# Fitting a minibinder to a Clostridium DUF488 protein

The surface our binder covers, on a DUF488 domain-containing protein from Clostridium, consists of a helix, part of a strand and nearby loops. It mixes leucines and phenylalanines with polar and charged side chains. The binder, 63 residues long, meets it mainly with its second and third helices and the loop between them.

Target sequence: MSKGILYTSYFGNWRKWKQLDAFTVAICRKRPPHMNYDKEGIQELLELAPSEDLLKAYKNGLVSQDDFRNKFLDELDNIKSANTLFLIQSLLDKGVNICLLCYESNNDFCHRHIVAEIFDEAGYKIIKC

Starting binder: NLLEIYNSAKAKGLSYTETFRLLREEVAKMGSSEESKQEIAAVFREVSQDIKTGEYDKRKKRQ

Here is the predicted structure of the unmutated complex.
């Protein structure tokens, strides 16, 4: 049985992620200007986005990347986030590809890579595109 | 179907935890058909909307 692939991508790379046969989810707190998620088929998952306070702390230089990672993982330790991760896992197990979207480019620090690491450690194939 | 299980649990006022216990049991029985994928995706969309609108937080007041 072939499990789905978890892709990570970013809004600016629309030529690539629009071509993916994937269930596309956005895990950021603010939508891009003029983006219609319903038209694009994007599911908004705020429960997998870092809190406003954590984002501010990081952007203001008050927490390191390692501190951000640990704090973000702590934020994900709740029933709503866990069940959303379960639903993503369920789709992957059935052979559905998933694409996690955020703003930052593939080589930049971003919480989507932390979410992808959860699935990588669980044995799923991860592809940055 | 899976969305019917979710909506029935909502109508009964089950907690989010109880609701997902039922969903996990049903998903474990499901195969990999296109219908099964669509059922999981439909529940996923509904759960995400309920989380975004705060529907589950409101259900606490019914207990």
């Amino acid at each position: 049985m072939s499990k789905g692939i978890l892709y990570t991508s970013y809004f600016g790379n629309w030529r690539k992620w629009k071509q993916l046969d994937a269930f596309t989810v956005a895990i950021c707190r603010k939508r891009p200007p003029h983006m219609n998620y319903d038209k694009e088929g994007i599911q908004e998952l705020l429960e997998l986005a870092p809190s406003e306070d954590l984002l501010k702390a990081y952007k203001n230089g008050l927490v390191s990347q390692d501190d951000f990672r640990n704090k973000f993982l702590d934020e994900l330790d709740n029933i709503k986030s866990a069940n959303t991760l379960f639903l993503i896992q369920s789709l992957l197990d059935k052979g559905v590809n998933i694409c996690l979207l955020c703003y930052e480019s593939n080589n930049d620090f971003c919480h989507r890579h932390i979410v992808a690491e959860i699935f990588d450690e669980a044995g799923y194939k991860i592809i940055k595109c | 179907n899976l969305l019917e299980i979710y909506n029935s649990a909502k109508a009964k006022g089950l907690s989010y935890t109880e609701t997902f216990r039922l969903l996990r049991e049903e998903v474990a029985k499901m195969g990999s058909s296109e219908e099964s994928k669509q059922e999981i995706a439909a529940v996923f969309r509904e759960v995400s909307q309920d989380i975004k609108t705060g529907e589950y937080d409101k259900r606490k007041k019914r207990q």

Every complex here is a computed model, and every binding outcome is a prediction drawn from it. Each variant mutates the baseline, meaning the best binder so far, and is compared with it.

## Ala41Ile

Binder Ala41, on the third helix, rests against target Phe23. What happens with the larger isoleucine?

Prediction: Predicted affinity increases greatly, and this variant becomes the baseline. Ile41 reaches target Leu91 as well as Phe23, probably filling hydrophobic space that alanine leaves empty. Binder Arg45 also gains a hydrogen bond to the backbone of target Gly41.

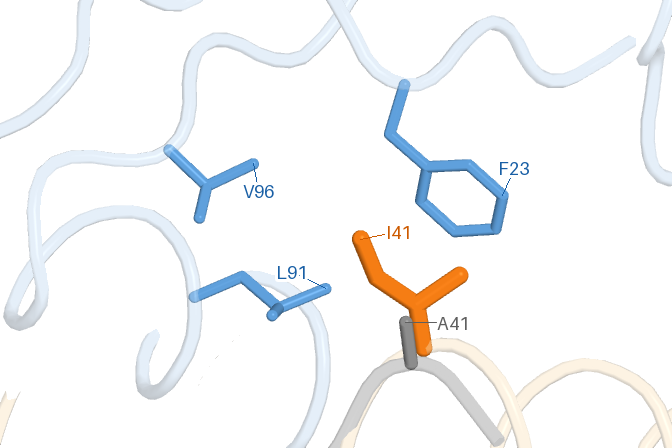
Ala41Ile, with the old side chain in gray, the new one in orange, and target Phe23, Leu91 and Val96 in blue. Each close-up shows one of several predicted models, with close polar atoms joined by dashes; the text goes by what most predictions agree on, which may be fewer bonds.

## Thr17Ala + Ile51Leu

Binder Thr17 has no consistent target partner, while Ile51 lies against target Glu47 and Lys80. Do alanine and leucine make a difference?

Prediction: Predicted affinity is essentially unchanged, so the baseline stays. Ala17 likewise lacks a partner, and Leu51 keeps both of isoleucine's, suggesting that either shape fits there.

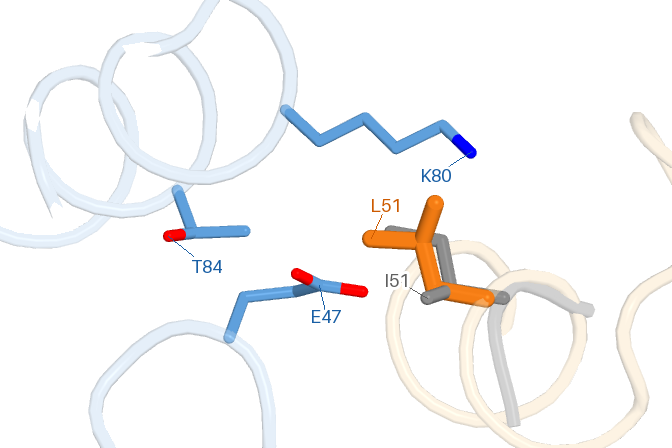
Ile51Leu beside target Glu47, Lys80 and Thr84.

## Ser32Glu + Phe44Tyr

Ser32, in the binder's loop, touches target Lys94. Phe44, on its third helix, sits among target Phe23, Leu45, Thr84, Leu87, Ile88 and Leu91. What follows from adding a charge to one and a hydroxyl to the other?

Prediction: Predicted affinity decreases sharply, and the binder cannot be placed reliably. Burying a hydroxyl among hydrocarbons may be costly, but either mutation could be responsible.

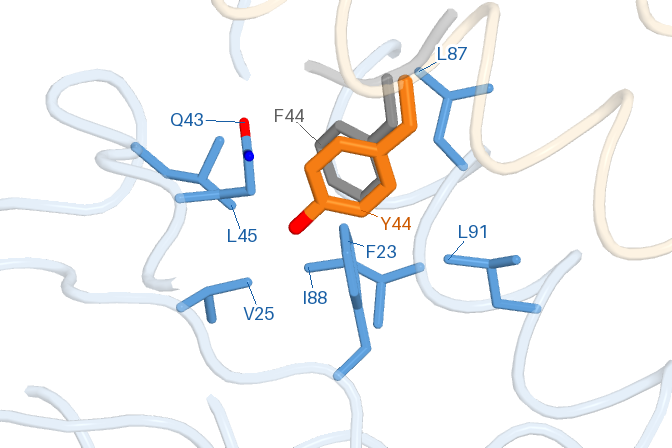
Phe44Tyr among target Phe23, Leu45, Leu87, Ile88 and Leu91.

## Val27Glu + Met30Asp

Binder Val27, on the second helix, contacts target Phe86, and the loop's Met30 makes a backbone hydrogen bond to target Lys94. How do two acids fare near that lysine?

Prediction: There is a large decrease in predicted affinity, with no trustworthy arrangement of the complex. A carboxylate plausibly makes a poor neighbor for the phenyl ring, though the two effects cannot be separated.

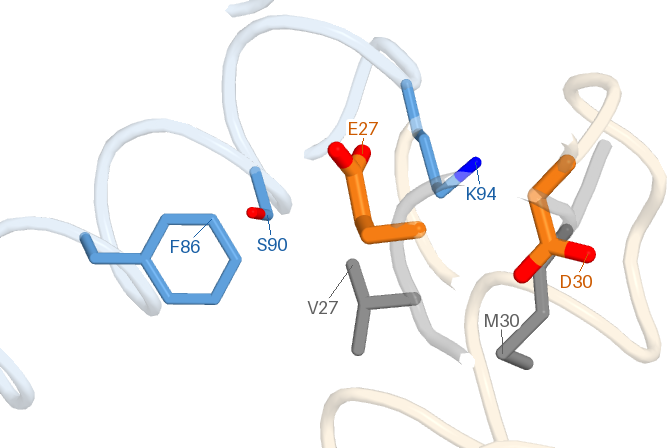
Val27Glu + Met30Asp near target Phe86, Ser90 and Lys94.

## Met30Phe + Gly31Asn

Binder Met30 and Gly31 both hydrogen-bond to target Lys94 through their backbones. Do their side chains matter?

Prediction: Predicted affinity decreases steeply. Phe30 keeps its bond, but Asn31 only grazes the lysine, and binder Ser32 loses touch with it. The loop may need glycine's flexibility, although phenylalanine could share the blame.

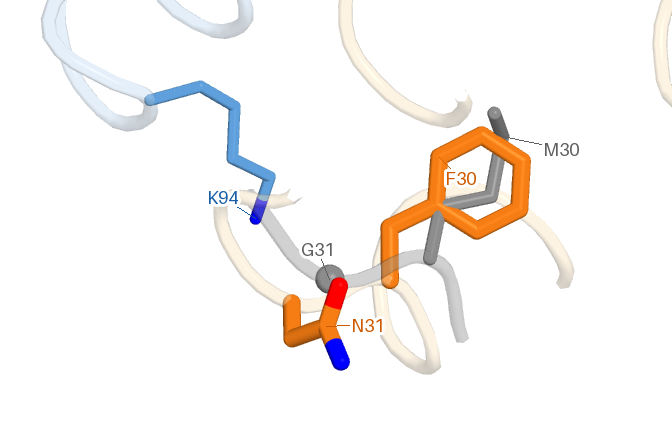
Met30Phe + Gly31Asn beside target Lys94.

## Ile40Gln

Binder Ile40, on the third helix, leans on target Leu91 and Lys94. What does a polar amide do here?

Prediction: It greatly decreases predicted affinity. Gln40 hydrogen-bonds to target Ser90 and still touches Lys94, but both it and binder Ile41 lose target Leu91, and the loop's hold on the lysine loosens. The new bond apparently cannot repay the lost packing.

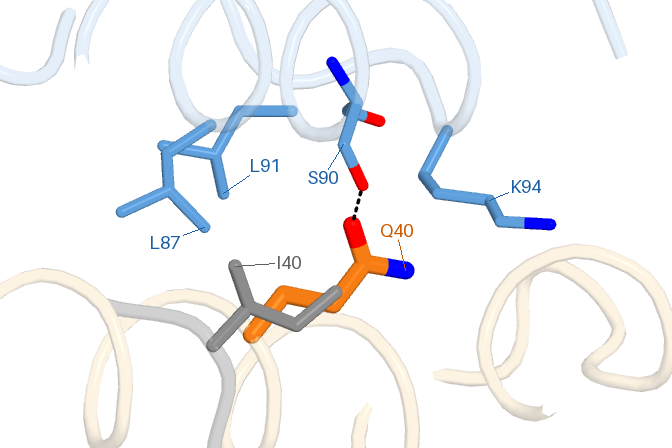
Ile40Gln with target Leu87, Ser90, Leu91 and Lys94.

## Arg45Ser

Binder Arg45 extends from the third helix along target Phe23 and Gln43, bonding to the backbone of target Gly41. What if it is shortened to serine?

Prediction: A large decrease in predicted affinity follows. Ser45 hydrogen-bonds to target Gln43 but loses the other partners, which suggests that arginine's reach matters.

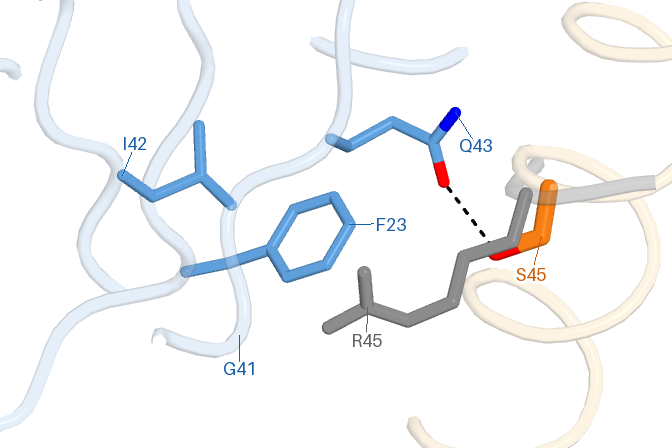
Arg45Ser near target Phe23, Gly41, Ile42 and Gln43.

## Ile40Leu + Tyr56Phe

Binder Ile40 contacts target Leu91 and Lys94, while Tyr56, on the binder's fourth helix, only brushes target Lys80. What comes of moving a branch and removing a hydroxyl?

Prediction: Predicted affinity increases, and both mutations enter the baseline. Leu40 adds target Ser90 to its partners, while Phe56 has no lasting contact. Binder Ser48 gains hydrogen bonds to target Gln43 and the Glu44 backbone, though binder Asp57 loses its salt bridge to target Lys80. Leucine may fit the target helix better, but neither mutation is tested alone.

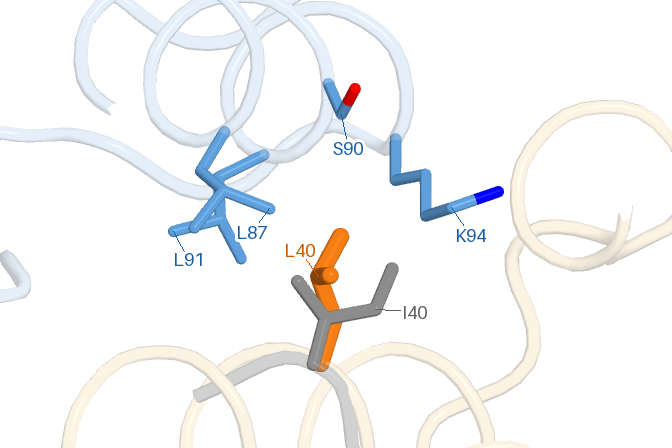
Ile40Leu with target Leu87, Ser90, Leu91 and Lys94.

## Lys37Thr

Binder Lys37, early in the third helix, lies along target Lys94 and Val96. How does a short, uncharged threonine compare?

Prediction: Predicted affinity decreases. Thr37 only skims target Leu91, Lys94 and Val96, and binder Met30 and Ser32 let go of the target lysine. The long hydrocarbon stem of Lys37 probably supplies useful packing.

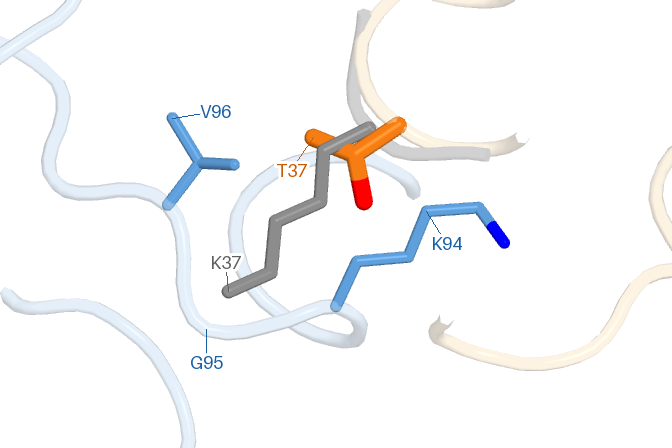
Lys37Thr beside target Lys94, Gly95 and Val96.

## Val27Ile + Ile51Leu

Binder Val27 touches target Phe86, and binder Ile51 touches target Glu47 and Lys80. Do two conservative swaps register?

Prediction: They increase predicted affinity, and both are carried forward. Each keeps the same partners, while binder Phe44 regains target Thr84 and binder Ser48 loses its hydrogen bonds, so the contacts offer no clear explanation. Ile51Leu appeared earlier in a neutral pair, which tentatively points to the extra carbon of Ile27.

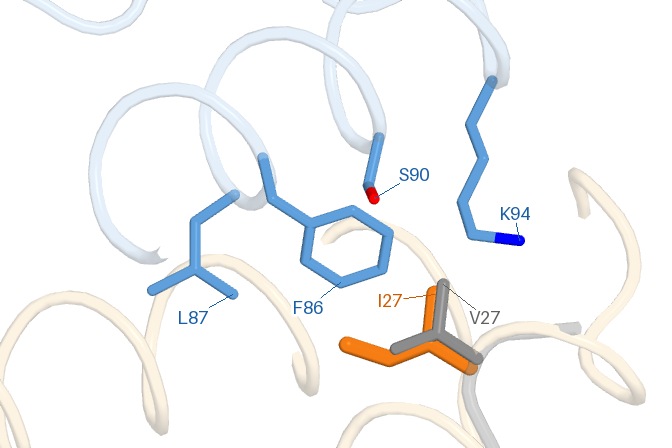
Val27Ile near target Phe86, Leu87, Ser90 and Lys94.

## Phe44Tyr + Arg45His

Binder Phe44 occupies the target's hydrophobic patch, and neighboring Arg45 engages target Phe23, Gly41 and Gln43. What should we expect from tyrosine and histidine?

Prediction: Predicted affinity decreases greatly. Tyr44 keeps most of the ring's contacts, while His45 retains only a hydrogen bond to target Gln43. A buried hydroxyl and a shorter reach may both contribute.

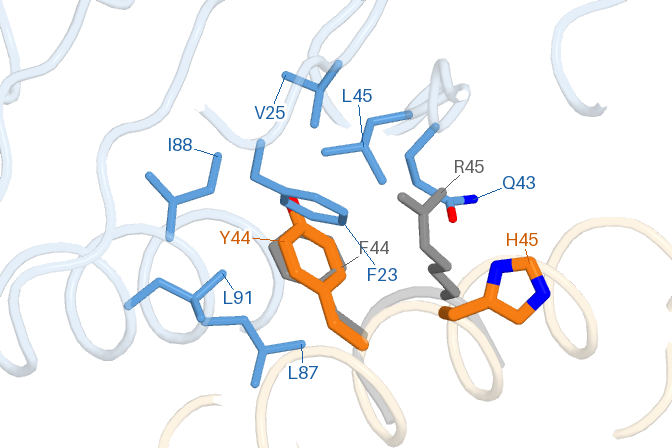
Phe44Tyr + Arg45His among target Phe23, Gln43, Leu45, Leu87 and Leu91.

## Phe20Ser

Binder Phe20, on the second helix, covers target Asn83 and Leu87. With one partner polar and one nonpolar, how does serine fare?

Prediction: The decrease in predicted affinity is large. Ser20 keeps only the asparagine, and binder Ile41 and Phe44 lose contacts too. The ring probably shields target Leu87 and helps seat the neighboring helix.

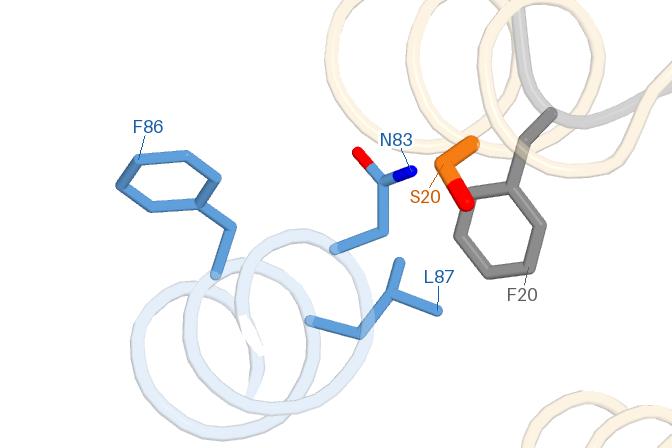
Phe20Ser beside target Asn83, Phe86 and Leu87.

## Met30Val + Arg45Ala

Binder Met30 bonds to target Lys94 through its backbone, and binder Arg45 spans target Phe23, Gly41 and Gln43. What if both shrink?

Prediction: Predicted affinity decreases. Val30 preserves the backbone bond, but Ala45 hardly reaches target Gln43, which now hydrogen-bonds to binder Ser48. Lost reach would agree with Arg45Ser, though valine's share is unknown.

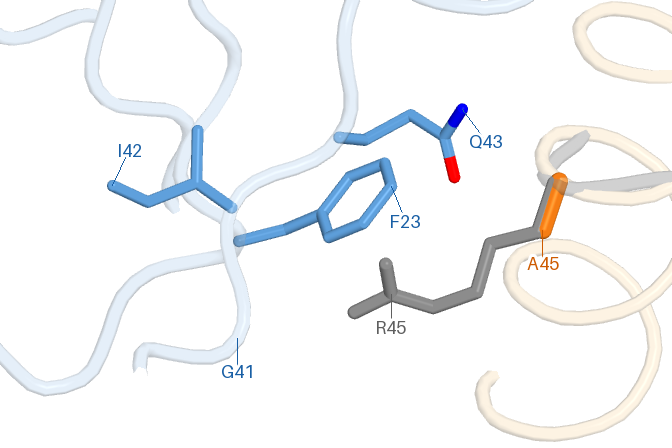
Arg45Ala near target Phe23, Gly41, Ile42 and Gln43.

## Phe20His + Lys52Tyr

Binder Phe20 rests on target Asn83 and Leu87. Binder Lys52 forms a salt bridge with target Glu44 but sits near the like-charged target Arg31. What do two polar rings bring?

Prediction: They decrease predicted affinity sharply. His20 bonds to target Asn83 and touches Phe86 but leaves Leu87, and binder Arg24 loses its own bond to the asparagine. Tyr52 trades the salt bridge for packing against target Glu44 and Leu46. Either exchange could be costly.

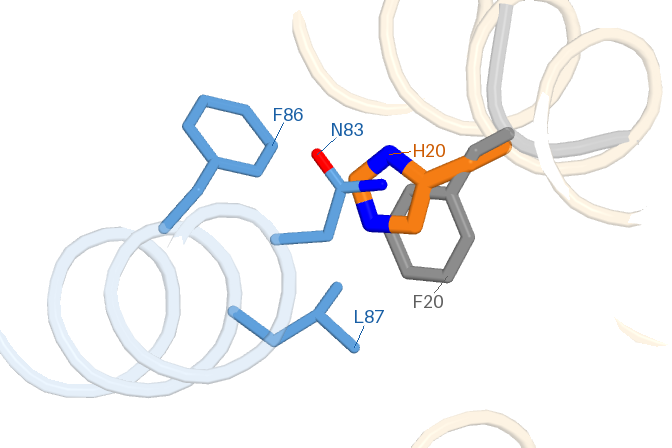
Phe20His beside target Asn83, Phe86 and Leu87.

## Tyr16Arg + Phe44Asp

Binder Tyr16, on the second helix, lies against target Ile79, Lys80 and Asn83, hydrogen-bonding to the last. Binder Phe44 sits in the hydrophobic patch. What if both become charged?

Prediction: Predicted affinity decreases steeply, and the binder's position is uncertain. Burying aspartate among leucines is a likely penalty, but the arginine's effect is not isolated.

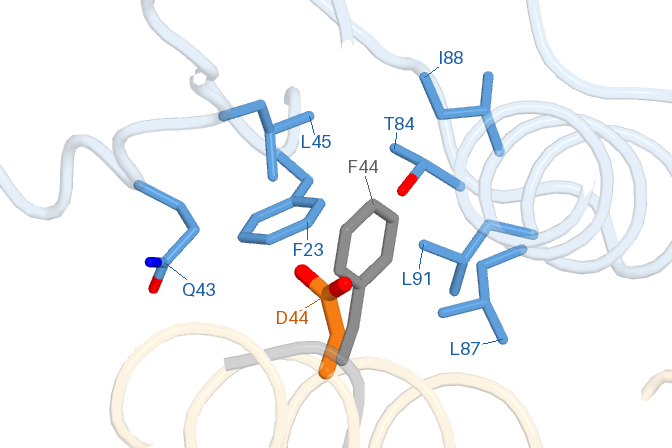
Phe44Asp, overlaid on the baseline's pose, among target Phe23, Leu45, Leu87, Ile88 and Leu91.

## Leu40Tyr + Phe44Trp

Binder Leu40 meets target Ser90, Leu91 and Lys94, and a turn away, binder Phe44 shares that leucine within the hydrophobic patch. What does extra aromatic bulk do?

Prediction: The result is a large decrease in predicted affinity, without a dependable model of the contacts. One or both rings may be too big for the space.

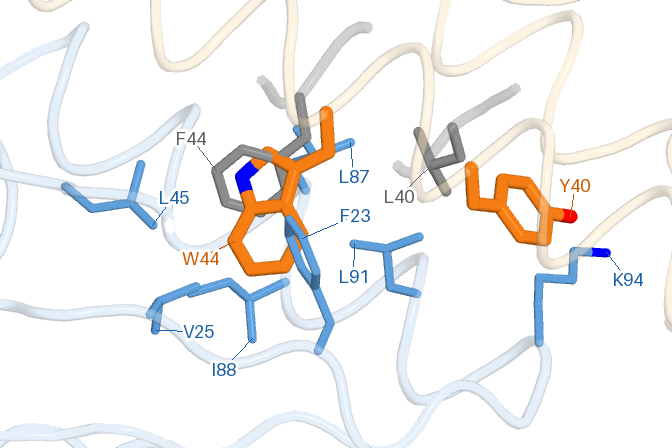
Leu40Tyr + Phe44Trp with target Phe23, Leu45, Leu87, Leu91 and Lys94.

## Ile27Gly

Binder Ile27 contacts only target Phe86. Does removing its side chain matter?

Prediction: Predicted affinity decreases greatly. Gly27 loses that ring and merely brushes target Lys94. Lost packing is a likely cause, and glycine may also destabilize the helix.

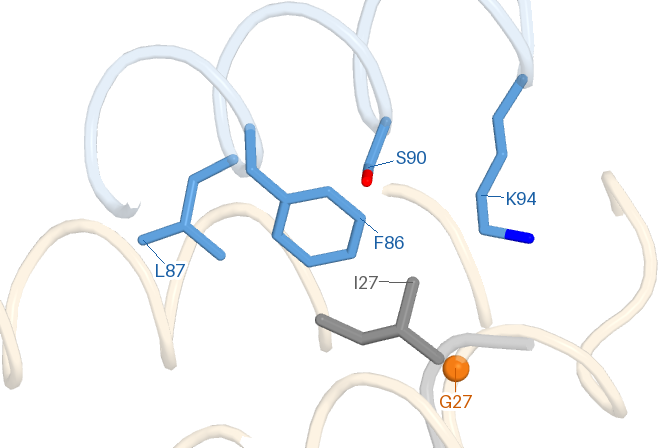
Ile27Gly near target Phe86, Leu87, Ser90 and Lys94.

## Gly31Trp + Lys37Glu

The backbone of binder Gly31 bonds to target Lys94, and binder Lys37 lies against that lysine and target Val96. How do a large ring and a reversed charge play out?

Prediction: Predicted affinity decreases sharply, and the binder shifts. Trp31 finds no stable partner, and Glu37 touches only target Val96, forming no salt bridge. Either mutation may dislodge the loop.

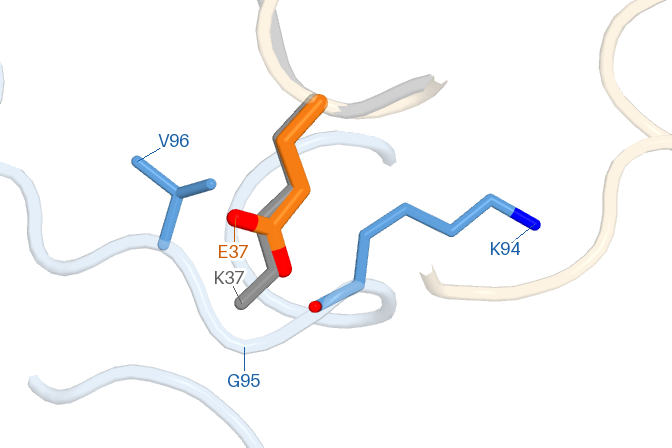
Lys37Glu beside target Lys94, Gly95 and Val96.

## Ile27Tyr + Ile41Lys

Binder Ile27 meets target Phe86, while binder Ile41 meets target Phe23 and Leu91. What happens with longer side chains at both?

Prediction: They produce a large decrease in predicted affinity. Tyr27 adds target Ser90 and Lys94, while Lys41 exchanges target Leu91 for Val96. Binder Ser32 and Leu40 lose target Lys94. Tyrosine may crowd them out, and a charge at position 41 may suit its nonpolar surroundings poorly.

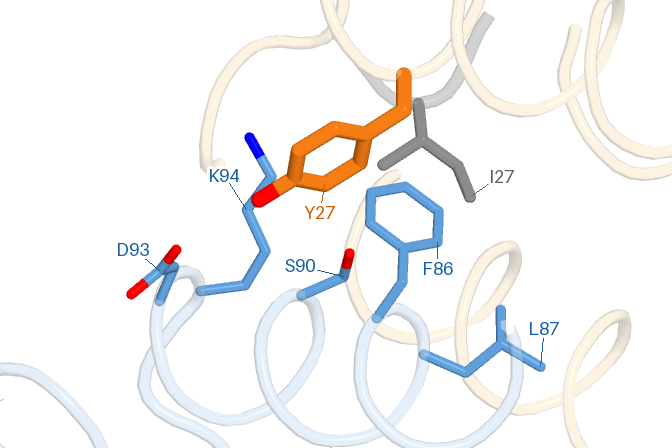
Ile27Tyr with target Phe86, Leu87, Ser90, Asp93 and Lys94.

## Val27Ile + Ile40Leu + Ala41Ile + Ile51Leu + Tyr56Phe

The best design overall carries these five mutations. Its predicted affinity is greatly increased over the start, and its interface is modeled with confidence.

Final binder: NLLEIYNSAKAKGLSYTETFRLLREEIAKMGSSEESKQELIAVFREVSQDLKTGEFDKRKKRQ

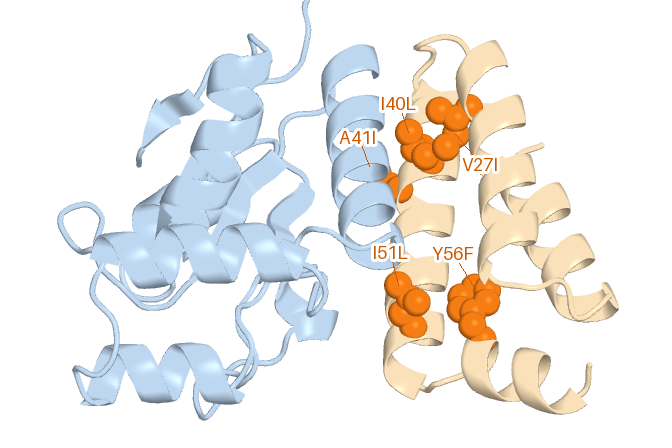
The final complex, with the target in pale blue, the binder in pale orange and the mutated side chains as orange spheres.

So what does this target want from a binder? The predictions favor a closely fitted hydrophobic center. On the binder's third helix, that means phenylalanine at 44, leucine at 40 and isoleucine at 41, gathered around target Leu91. On the second helix, it means phenylalanine at 20 over target Leu87 and a medium aliphatic side chain at 27 against target Phe86.

Around that center, they favor the long side chains of binder Lys37 and Arg45, and a loop that keeps Gly31 and offers its backbone to target Lys94. Binder Tyr16 and Arg24 hydrogen-bond to target Asn83, though their separate worth is untested, and binder position 51 appears to accept leucine or isoleucine.

The predictions argue against polar or charged groups in the center, oversized rings, and trimming side chains that reach the target. A new hydrogen bond appears to be a poor trade here when it costs hydrophobic packing.